# Fitting a nanobody to a Liberibacter nuclease family protein

The surface this nanobody covers is a set of beta strands bearing aromatic and aliphatic side chains, bordered by more polar loops. It belongs to a PD-(D/E)XK nuclease family protein from Liberibacter. All structures and binding changes described here are computed predictions, unconfirmed by measurement.

Target sequence: MFYKKHILVSGRIDQISISQKNIFIFEYKTHHHVPEEIECIPSSHIAQLSIYEKILKDSYPDKSLTCLLIYVSQPKIFIIPQDKLNKAFAEIETTIS

Starting nanobody: DVQLVESGGGLVHPGGSLRLSCAASGRTFSILLMGWFRQAPGKDREFVAAIIWIGGSTYYADSVQGRFTISRDNDKNSVYLQMNSLKPEDTAVYYCAAQVVILTDDRVLPFTYWGRGTQVTVSS

Folding the sequences together gives this model.
């Protein structure tokens, strides 16, 4: 398992893990307000992850990607479902097209 | 499973210092972060400090910024909390926490583990 930290585009990926079949993206949030459920996650946090996923999916089309959002102050971790990532990215595309 | 063992608590006068330690043992996981939380009697548990394992970034609650320092042992699954300029409002049970993952080819299994806590009492 390999870890590499980058600053990409207008943001950075906090932590990435790449294996033979999988990519895991870990994003840490330090705000005191922690969502109780996945539906309460600020849309901007999901949008940020959707950009990272799209970039990596284009570079590694044969690997599965999993995005994790970690709120440090409770602490709490969410695995972001693919449908929420897809929706968030589509909304970004609509805004910039 | 992972066990977290805190140590270093005790009684200290206001303005004094204590150093808390937390060691994680058991099965090996990939640690995402370790941190310290505290709970005073009749109050909710609150965040104190955390260190993100990769890169070593640290975060602090406003109430302890500048007085407390979290650090880790580079070679071990251990974290420390140096507490300086202690105040009576710092009195609480201090808990170590770790967020870990098991990474497989098909899935991520996240877990949060908590220690049993160590009492810190700041009294004149």
């Amino acid at each position: 398992m390999f870890y590499k930290k980058h600053i990409l585009v207008s943001g950075r990926i906090d932590q990435i893990s790449i294996s033979q079949k999988n990519i895991f993206i870990f994003e840490y949030k330090t705000h005191h307000h922690v969502p109780e459920e996945i539906e309460c996650i600020p849309s901007s946090h999901i949008a940020q992850l959707s950009i990272y996923e799209k970039i990596l999916k284009d570079s590694y089309p044969d690997k599965s990607l999993t995005c994790l959002l970690i709120y440090v102050s409770q602490p709490k971790i969410f695995i972001i479902p693919q449908d929420k990532l897809n929706k968030a990215f589509a909304e970004i595309e609509t805004t910039i097209s | 499973d992972v066990q977290l063992v805190e140590s270093g608590g005790g009684l200290v006068h206001p303005g004094g210092s204590l150093r808390l330690s937390c060691a994680a043992s058991g099965r090996t996981f990939s640690i995402l972060l370790m941190g310290w939380f505290r709970q005073a009697p009749g109050k909710d548990r609150e965040f104190v400090a955390a260190i993100i394992w990769i890169g070593g970034s640290t975060y602090y609650a406003d109430s302890v910024q500048g007085r407390f320092t979290i650090s880790r042992d580079n070679d071990k699954n251990s974290v420390y909390l140096q507490m300086n300029s202690l105040k009576p409002e710092d009195t609480a049970v201090y808990y170590c926490a770790a967020q870990v993952v098991i990474l497989t080819d098909d899935r991520v299994l996240p877990f949060t583990y908590w220690g049993r806590g160590t009492q810190v009492t700041v009294s004149s």

Numbering is sequential along each chain and follows no antibody scheme. All three binding loops take part: Leu32 in CDR1 rests on the target's Phe26 and Ile70, Ile52 in CDR2 meets target Tyr28, and CDR3 stretches across target Phe24, Pro75, Ile77 and Ile79. Each step makes mutations in the running best, which is initially the starting nanobody.

## CDR3 and its neighbors on the strands

What happens when CDR3 takes valine 101 to tyrosine, threonine 104 to serine, valine 108 to glutamine and proline 110 to glycine? Predicted affinity falls. Beforehand, binder Val108 lies against target Phe24 and Thr66, and Pro110 against target Ile77 and Ile79. Giving up these nonpolar side chains may be costly, but the variant cannot be placed reliably, and no single mutation can be blamed.

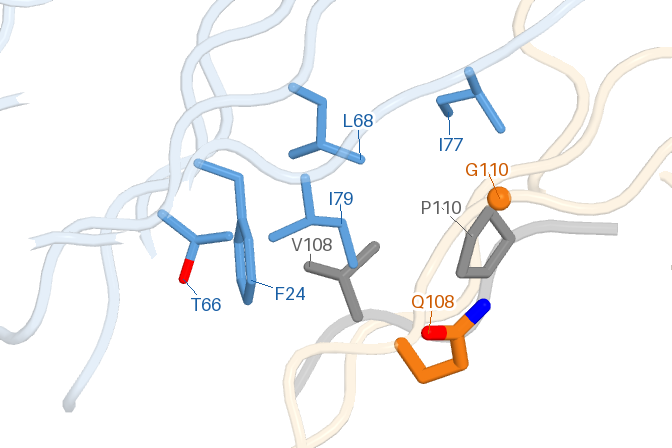
Valine 108 to glutamine and proline 110 to glycine are overlaid on the earlier pose, with old side chains gray, new ones orange, and target residues including Phe24 and Ile77 blue. In every panel, a dashed line is a polar contact in that particular model; the description keeps to bonds found in a majority of the models.

How about leucine 32 to asparagine, leucine 103 to tyrosine, threonine 104 to glutamine and valine 108 to methionine? This set is predicted to weaken binding and is dropped. The two leucines originally cover target Phe26, Ile70 and Phe24. Polar asparagine plausibly suits that greasy patch poorly, though the new arrangement is uncertain.

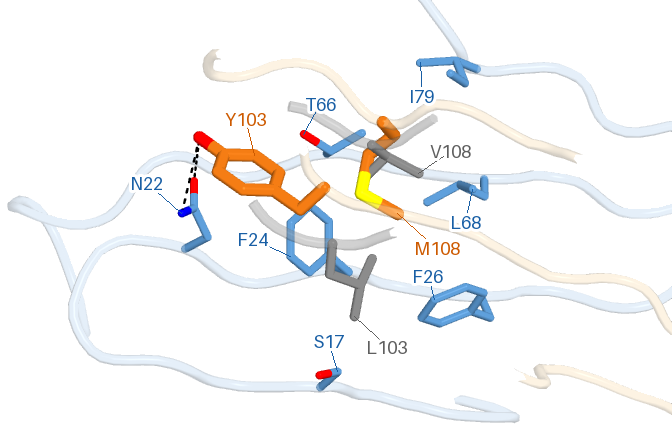
Valine 108 to methionine and leucine 103 to tyrosine appear near target Phe24 and Phe26.

What does leucine 103 to glutamate do alone? Computed binding holds about level, and leucine stays. Glutamate keeps the contact with target Phe24 and adds a hydrogen bond to target Asn22. That bond may just offset the cost of bringing a charge beside a nonpolar ring.

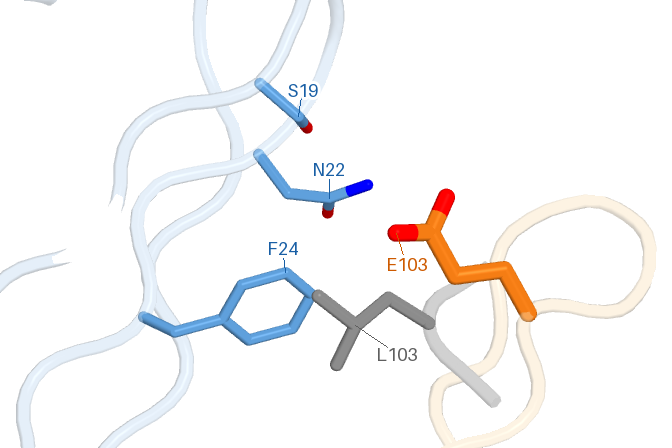
Leucine 103 to glutamate is shown by target Asn22 and Phe24, with the old binder laid onto the new pose.

Does proline 110 to valine matter? Predicted affinity hardly moves, so the running best stands. Proline touches target Ile77 and Ile79, whereas valine reaches only Ile77, and binder Val108 loses target Thr66. Those lost contacts appear to contribute little.

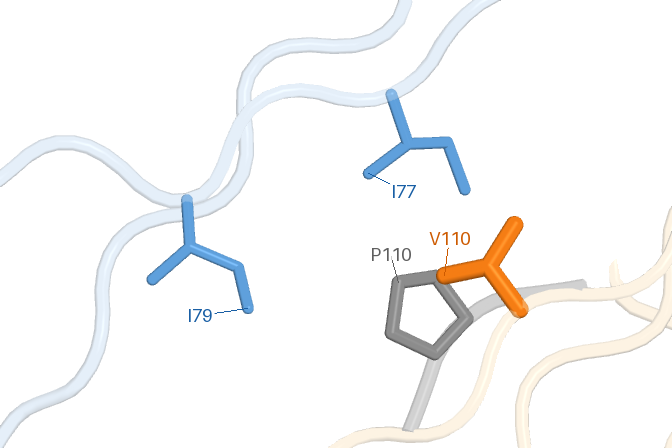
Proline 110 to valine is drawn with target Ile77 and Ile79.

What follows from serine 30 to aspartate, leucine 32 to valine, isoleucine 54 to threonine and valine 101 to phenylalanine, spread across all three loops? The variant is predicted to bind more weakly and is set aside. Shortening Leu32 and Ile54 could loosen their hold on target Phe26 and Gln15, respectively, while phenylalanine may not fit where Val101 grazes target Leu68 and Ile77. No dependable structure settles the matter.

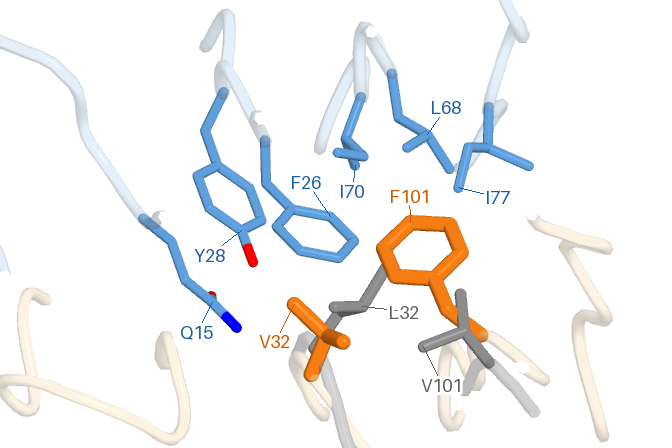
Leucine 32 to valine and valine 101 to phenylalanine are overlaid on the earlier pose near target Phe26, Leu68 and Ile70.

And threonine 104 to glycine, within CDR3? Predicted affinity rises sharply, making this the running best. Threonine only brushes target Asn22, glycine brushes Asn22 and Phe24, and binder Val108 loses target Thr66, so the contacts do not explain the gain. Perhaps glycine, which permits backbone angles that threonine resists, lets the loop settle with less strain.

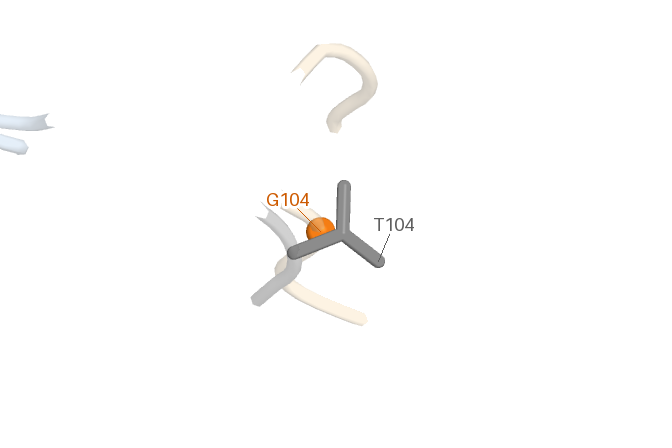
Threonine 104 to glycine is shown with no target residue close enough to draw.

How does glutamine 99 to tryptophan, at the base of CDR3, fare? Computed binding goes down steeply, and glutamine stays. It sits against target Pro75 and Ile77, while the tryptophan variant finds no convincing placement. The rigid double ring is probably too bulky here.

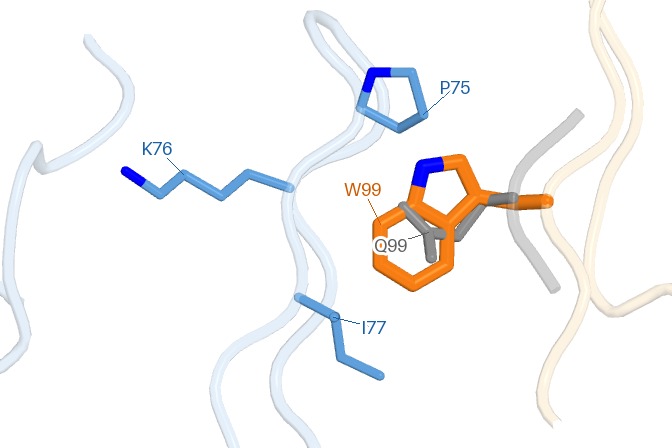
Glutamine 99 to tryptophan appears beside target Pro75, Lys76 and Ile77.

## The CDR2 edge and the aromatic center

What comes of serine 57 to arginine with tyrosine 59 to serine, both in CDR2? The pair is expected to enhance affinity and joins Gly104 in the running best. Ser57 has no lasting partner, but Arg57 forms a salt bridge with target Asp14 and a hydrogen bond to the backbone of target Tyr28. Ser59 keeps tyrosine's contact with target Thr30, and binder Ala50 and Ile52 now reach target Val72. Arginine's long, positive side chain is a plausible cause, although neither mutation is tested alone.

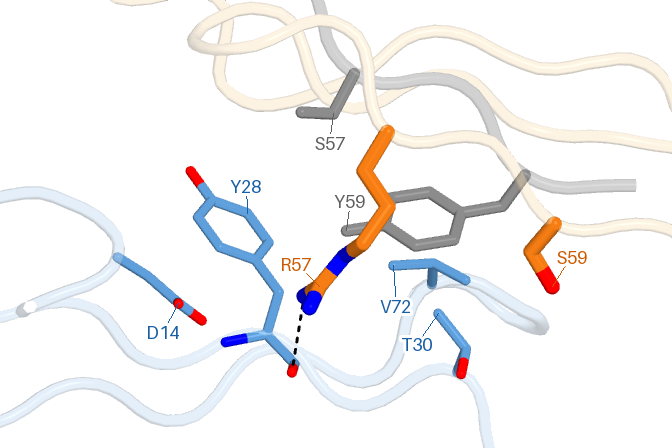
Serine 57 to arginine and tyrosine 59 to serine are shown with target Asp14, Tyr28, Thr30 and Val72.

Where do isoleucine 52 to valine, glutamine 99 to tryptophan, leucine 103 to tryptophan and proline 110 to phenylalanine lead? Predicted affinity falls a long way, and none is kept. Ile52 had been touching target Tyr28 and Val72, and the other three target Pro75, Phe24, Phe26 and Ile77. The new pose is unresolved, but three added aromatics may crowd the interface, and Trp99 has already fared badly alone.

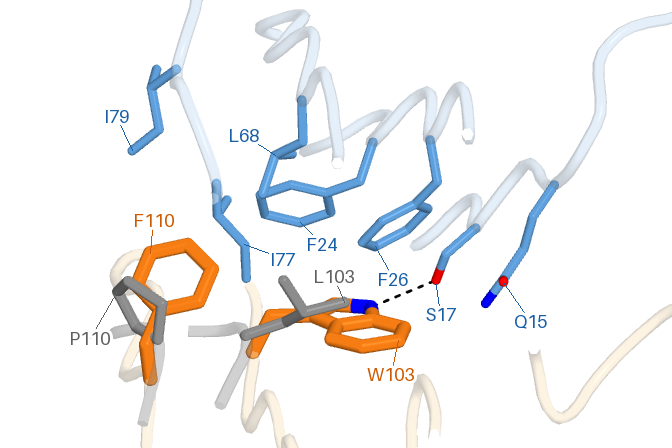
Leucine 103 to tryptophan and proline 110 to phenylalanine appear with target Phe24, Phe26 and Ile77.

What about leucine 32 to phenylalanine with leucine 109 to isoleucine? This step is expected to reduce affinity greatly and is discarded. Binder Leu32 now nestles among target Phe26, Tyr28 and Ile70, while Leu109 in CDR3 has no regular partner. Suspicion falls on position 32, though the variant's placement is unclear.

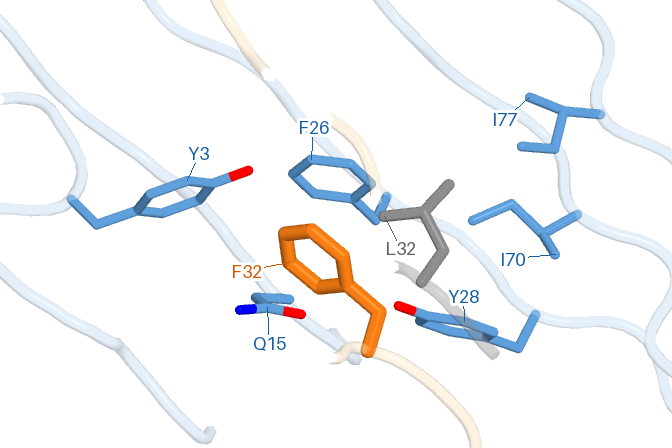
Leucine 32 to phenylalanine is drawn among target Tyr3, Phe26, Tyr28 and Ile70.

How does the interface take alanine 50 to aspartate, isoleucine 54 to arginine, aspartate 105 to asparagine and valine 108 to serine? Computed binding goes down heavily, leaving the running best unchanged. Ala50 had faced target Val72, and Val108 target Phe24 and Ile79. Charged or polar replacements would shed water there with little in return, a possible explanation in the absence of a trustworthy pose.

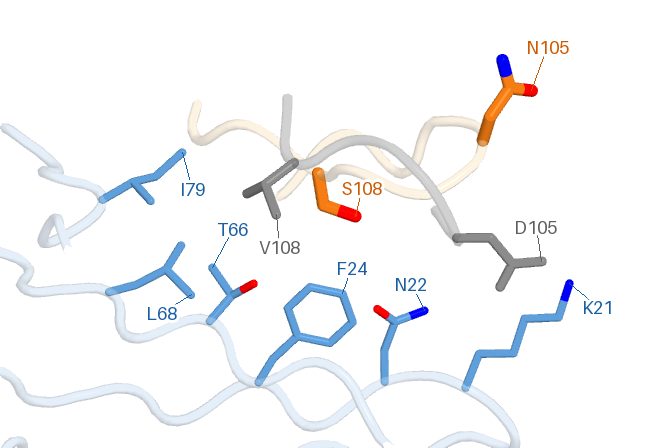
Valine 108 to serine and aspartate 105 to asparagine are overlaid on the earlier pose near target Asn22, Phe24 and Ile79.

What does leucine 32 to phenylalanine do by itself? It is predicted to weaken binding severely, so leucine remains. Leucine's fit against target Phe26, Tyr28 and Ile70 gives way to an ill-defined complex. In these surroundings, a larger, flat ring apparently cannot stand in for a branched chain.

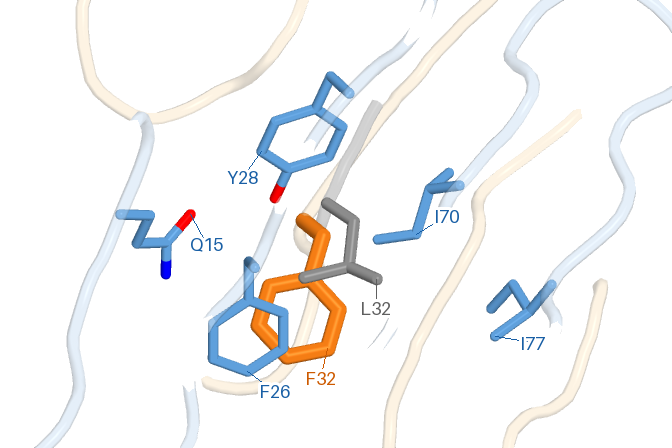
Leucine 32 to phenylalanine is shown facing target Phe26, Tyr28 and Ile70.

## The CDR1 and CDR3 contact patches

How does proline 110 to tyrosine turn out? Predicted affinity falls markedly, and proline is retained. Tyrosine still touches target Ile77, but binder Ala50 loses target Val72 and binder Val108 loses target Ile79. Since compact valine was tolerated earlier, the large ring may be shifting the whole nanobody.

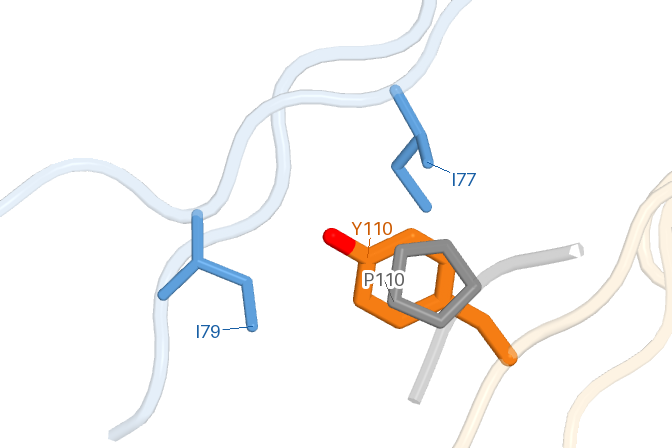
Proline 110 to tyrosine appears beside target Ile77 and Ile79.

What if CDR1 takes both phenylalanine 29 to serine and leucine 32 to phenylalanine? The design is predicted to bind far more weakly and is not kept. Binder Phe29 has no persistent target contact, and shrinking it does not seem to help Phe32 take leucine's place by target Phe26. No clear pose emerges.

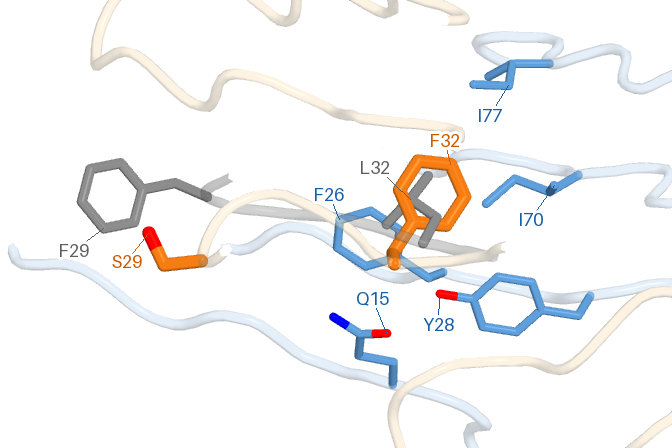
Phenylalanine 29 to serine and leucine 32 to phenylalanine are drawn with target Phe26, Tyr28 and Ile70.

And leucine 32 to phenylalanine with arginine 107 to methionine? Computed binding again goes down sharply, and the running best holds. Arg107 in CDR3 does not engage the target steadily, so the likelier cause is the disturbed fit at target Phe26, Tyr28 and Ile70, though the new geometry is uncertain.

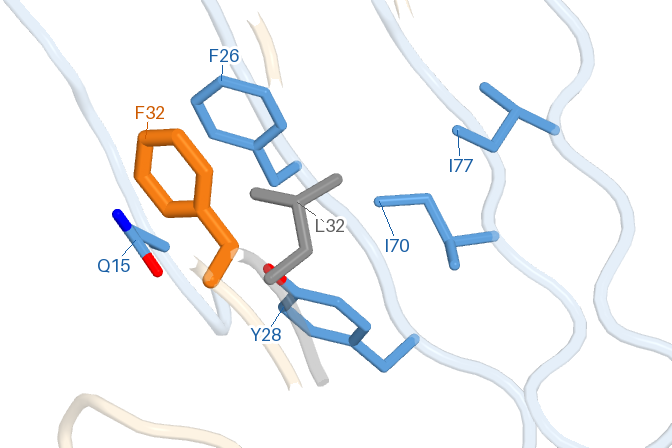
Leucine 32 to phenylalanine appears near target Gln15, Phe26 and Ile70.

What is the effect of aspartate 105 to glutamate in CDR3? Predicted affinity is essentially unchanged, so aspartate stays. The backbone hydrogen bond to target Asn22 persists, and the longer side chain adds a salt bridge to target Lys21. Water competes for such charges, which may be why this pairing earns so little.

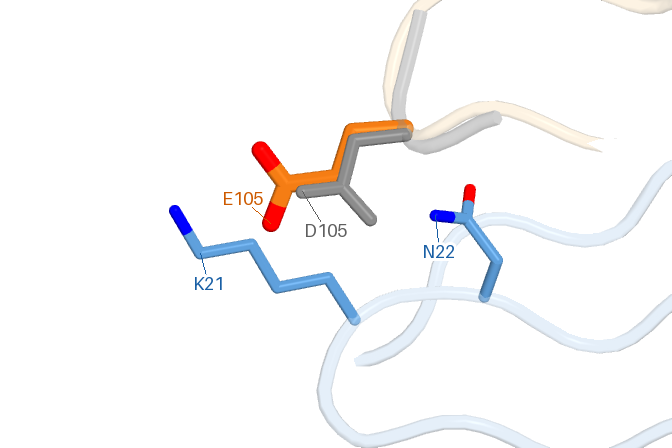
Aspartate 105 to glutamate is shown with target Lys21 and Asn22.

How do leucine 33 to arginine, leucine 103 to tyrosine, aspartate 105 to tyrosine and proline 110 to valine work together? They are expected to reduce affinity substantially and are dropped. Leu33 in CDR1 had rested on target Val72 and Pro75, and Leu103 on target Phe24 and Phe26. Arginine's charge looks ill-suited to its nonpolar site, but with four mutations and no reliable pose, that remains a guess.

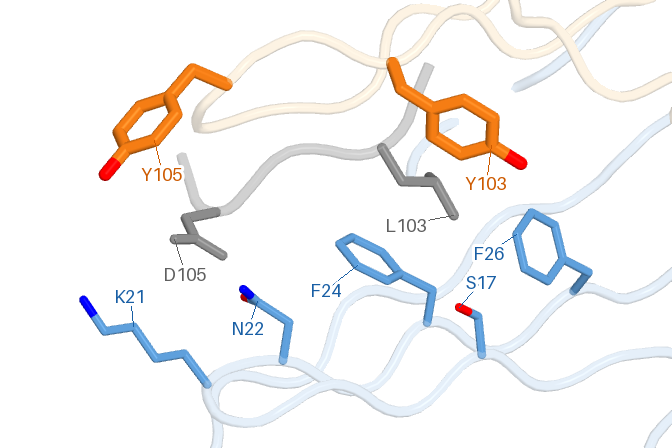
Leucine 103 to tyrosine and aspartate 105 to tyrosine are overlaid on the earlier pose near target Asn22, Phe24 and Phe26.

What results from phenylalanine 29 to serine, leucine 32 to phenylalanine, glutamine 99 to leucine and phenylalanine 111 to histidine? This variant is predicted to bind more tightly and becomes the running best. Phe32 keeps target Phe26 but exchanges Tyr28 and Ile70 for Gln15. Leu99 keeps glutamine's contact with target Pro75 and takes over Ile70. Binder positions 29 and 111 have no stable partners before or after, and framework residues Phe37 and Trp114 lose target Pro75.

The two CDR1 mutations fared badly as a pair, so the reversal depends on Leu99, His111 or both. One reading is that Leu99 covers nonpolar surface that Phe32 leaves open.

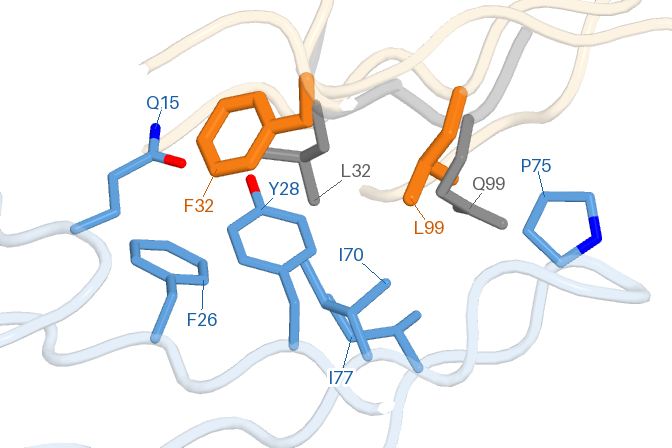
Leucine 32 to phenylalanine and glutamine 99 to leucine appear with target Gln15, Phe26, Ile70 and Pro75.

Does leucine 109 to isoleucine matter on its own? Computed binding stays about the same, and leucine is kept. Neither side chain makes sustained contact with the target, consistent with a neutral exchange between similar residues.

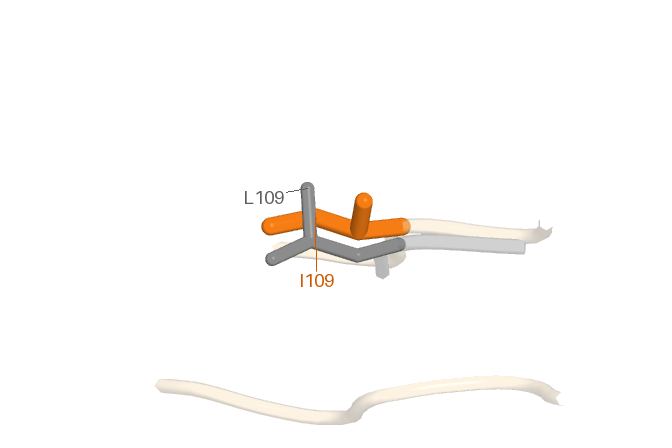
Leucine 109 to isoleucine is shown with no target residue near enough to draw.

## The whole interface

The overall best design carries phenylalanine 29 to serine, leucine 32 to phenylalanine, serine 57 to arginine, tyrosine 59 to serine, glutamine 99 to leucine, threonine 104 to glycine and phenylalanine 111 to histidine. It is predicted to bind far more tightly than the start, with a confidently modelled interface.

Final sequence: DVQLVESGGGLVHPGGSLRLSCAASGRTSSIFLMGWFRQAPGKDREFVAAIIWIGGRTSYADSVQGRFTISRDNDKNSVYLQMNSLKPEDTAVYYCAALVVILGDDRVLPHTYWGRGTQVTVSS

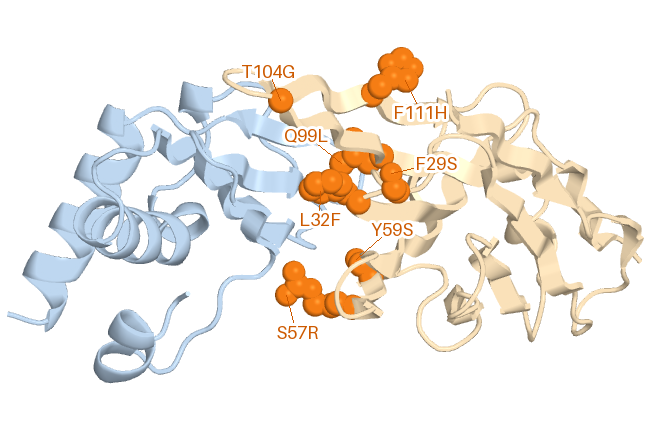
The final complex shows the target in pale blue and the binder in pale orange, with side chains that differ from the start as orange spheres.

The predictions favor a fitted nonpolar center. Binder Phe32, Leu103 and Val108 cover target Phe24 and Phe26 between them, while Leu33, Ala50 and Ile52 gather around target Val72. Leu99 spans target Ile70 and Pro75, and a compact residue at binder position 110 meets target Ile77. Position 32 depends on its company: phenylalanine is favored only alongside Leu99 and His111, and designs keeping leucine do better otherwise.

Around that center, they favor glycine at binder position 104, and Arg57, accompanied by Ser59, reaching target Asp14. Either acidic residue at binder position 105 maintains the link to target Asn22. They argue against large aromatics at binder positions 99 and 110 and, less certainly, against polar or charged replacements at 32, 33, 50 and 108. An extra hydrogen bond or salt bridge does not by itself ensure a rise in predicted affinity.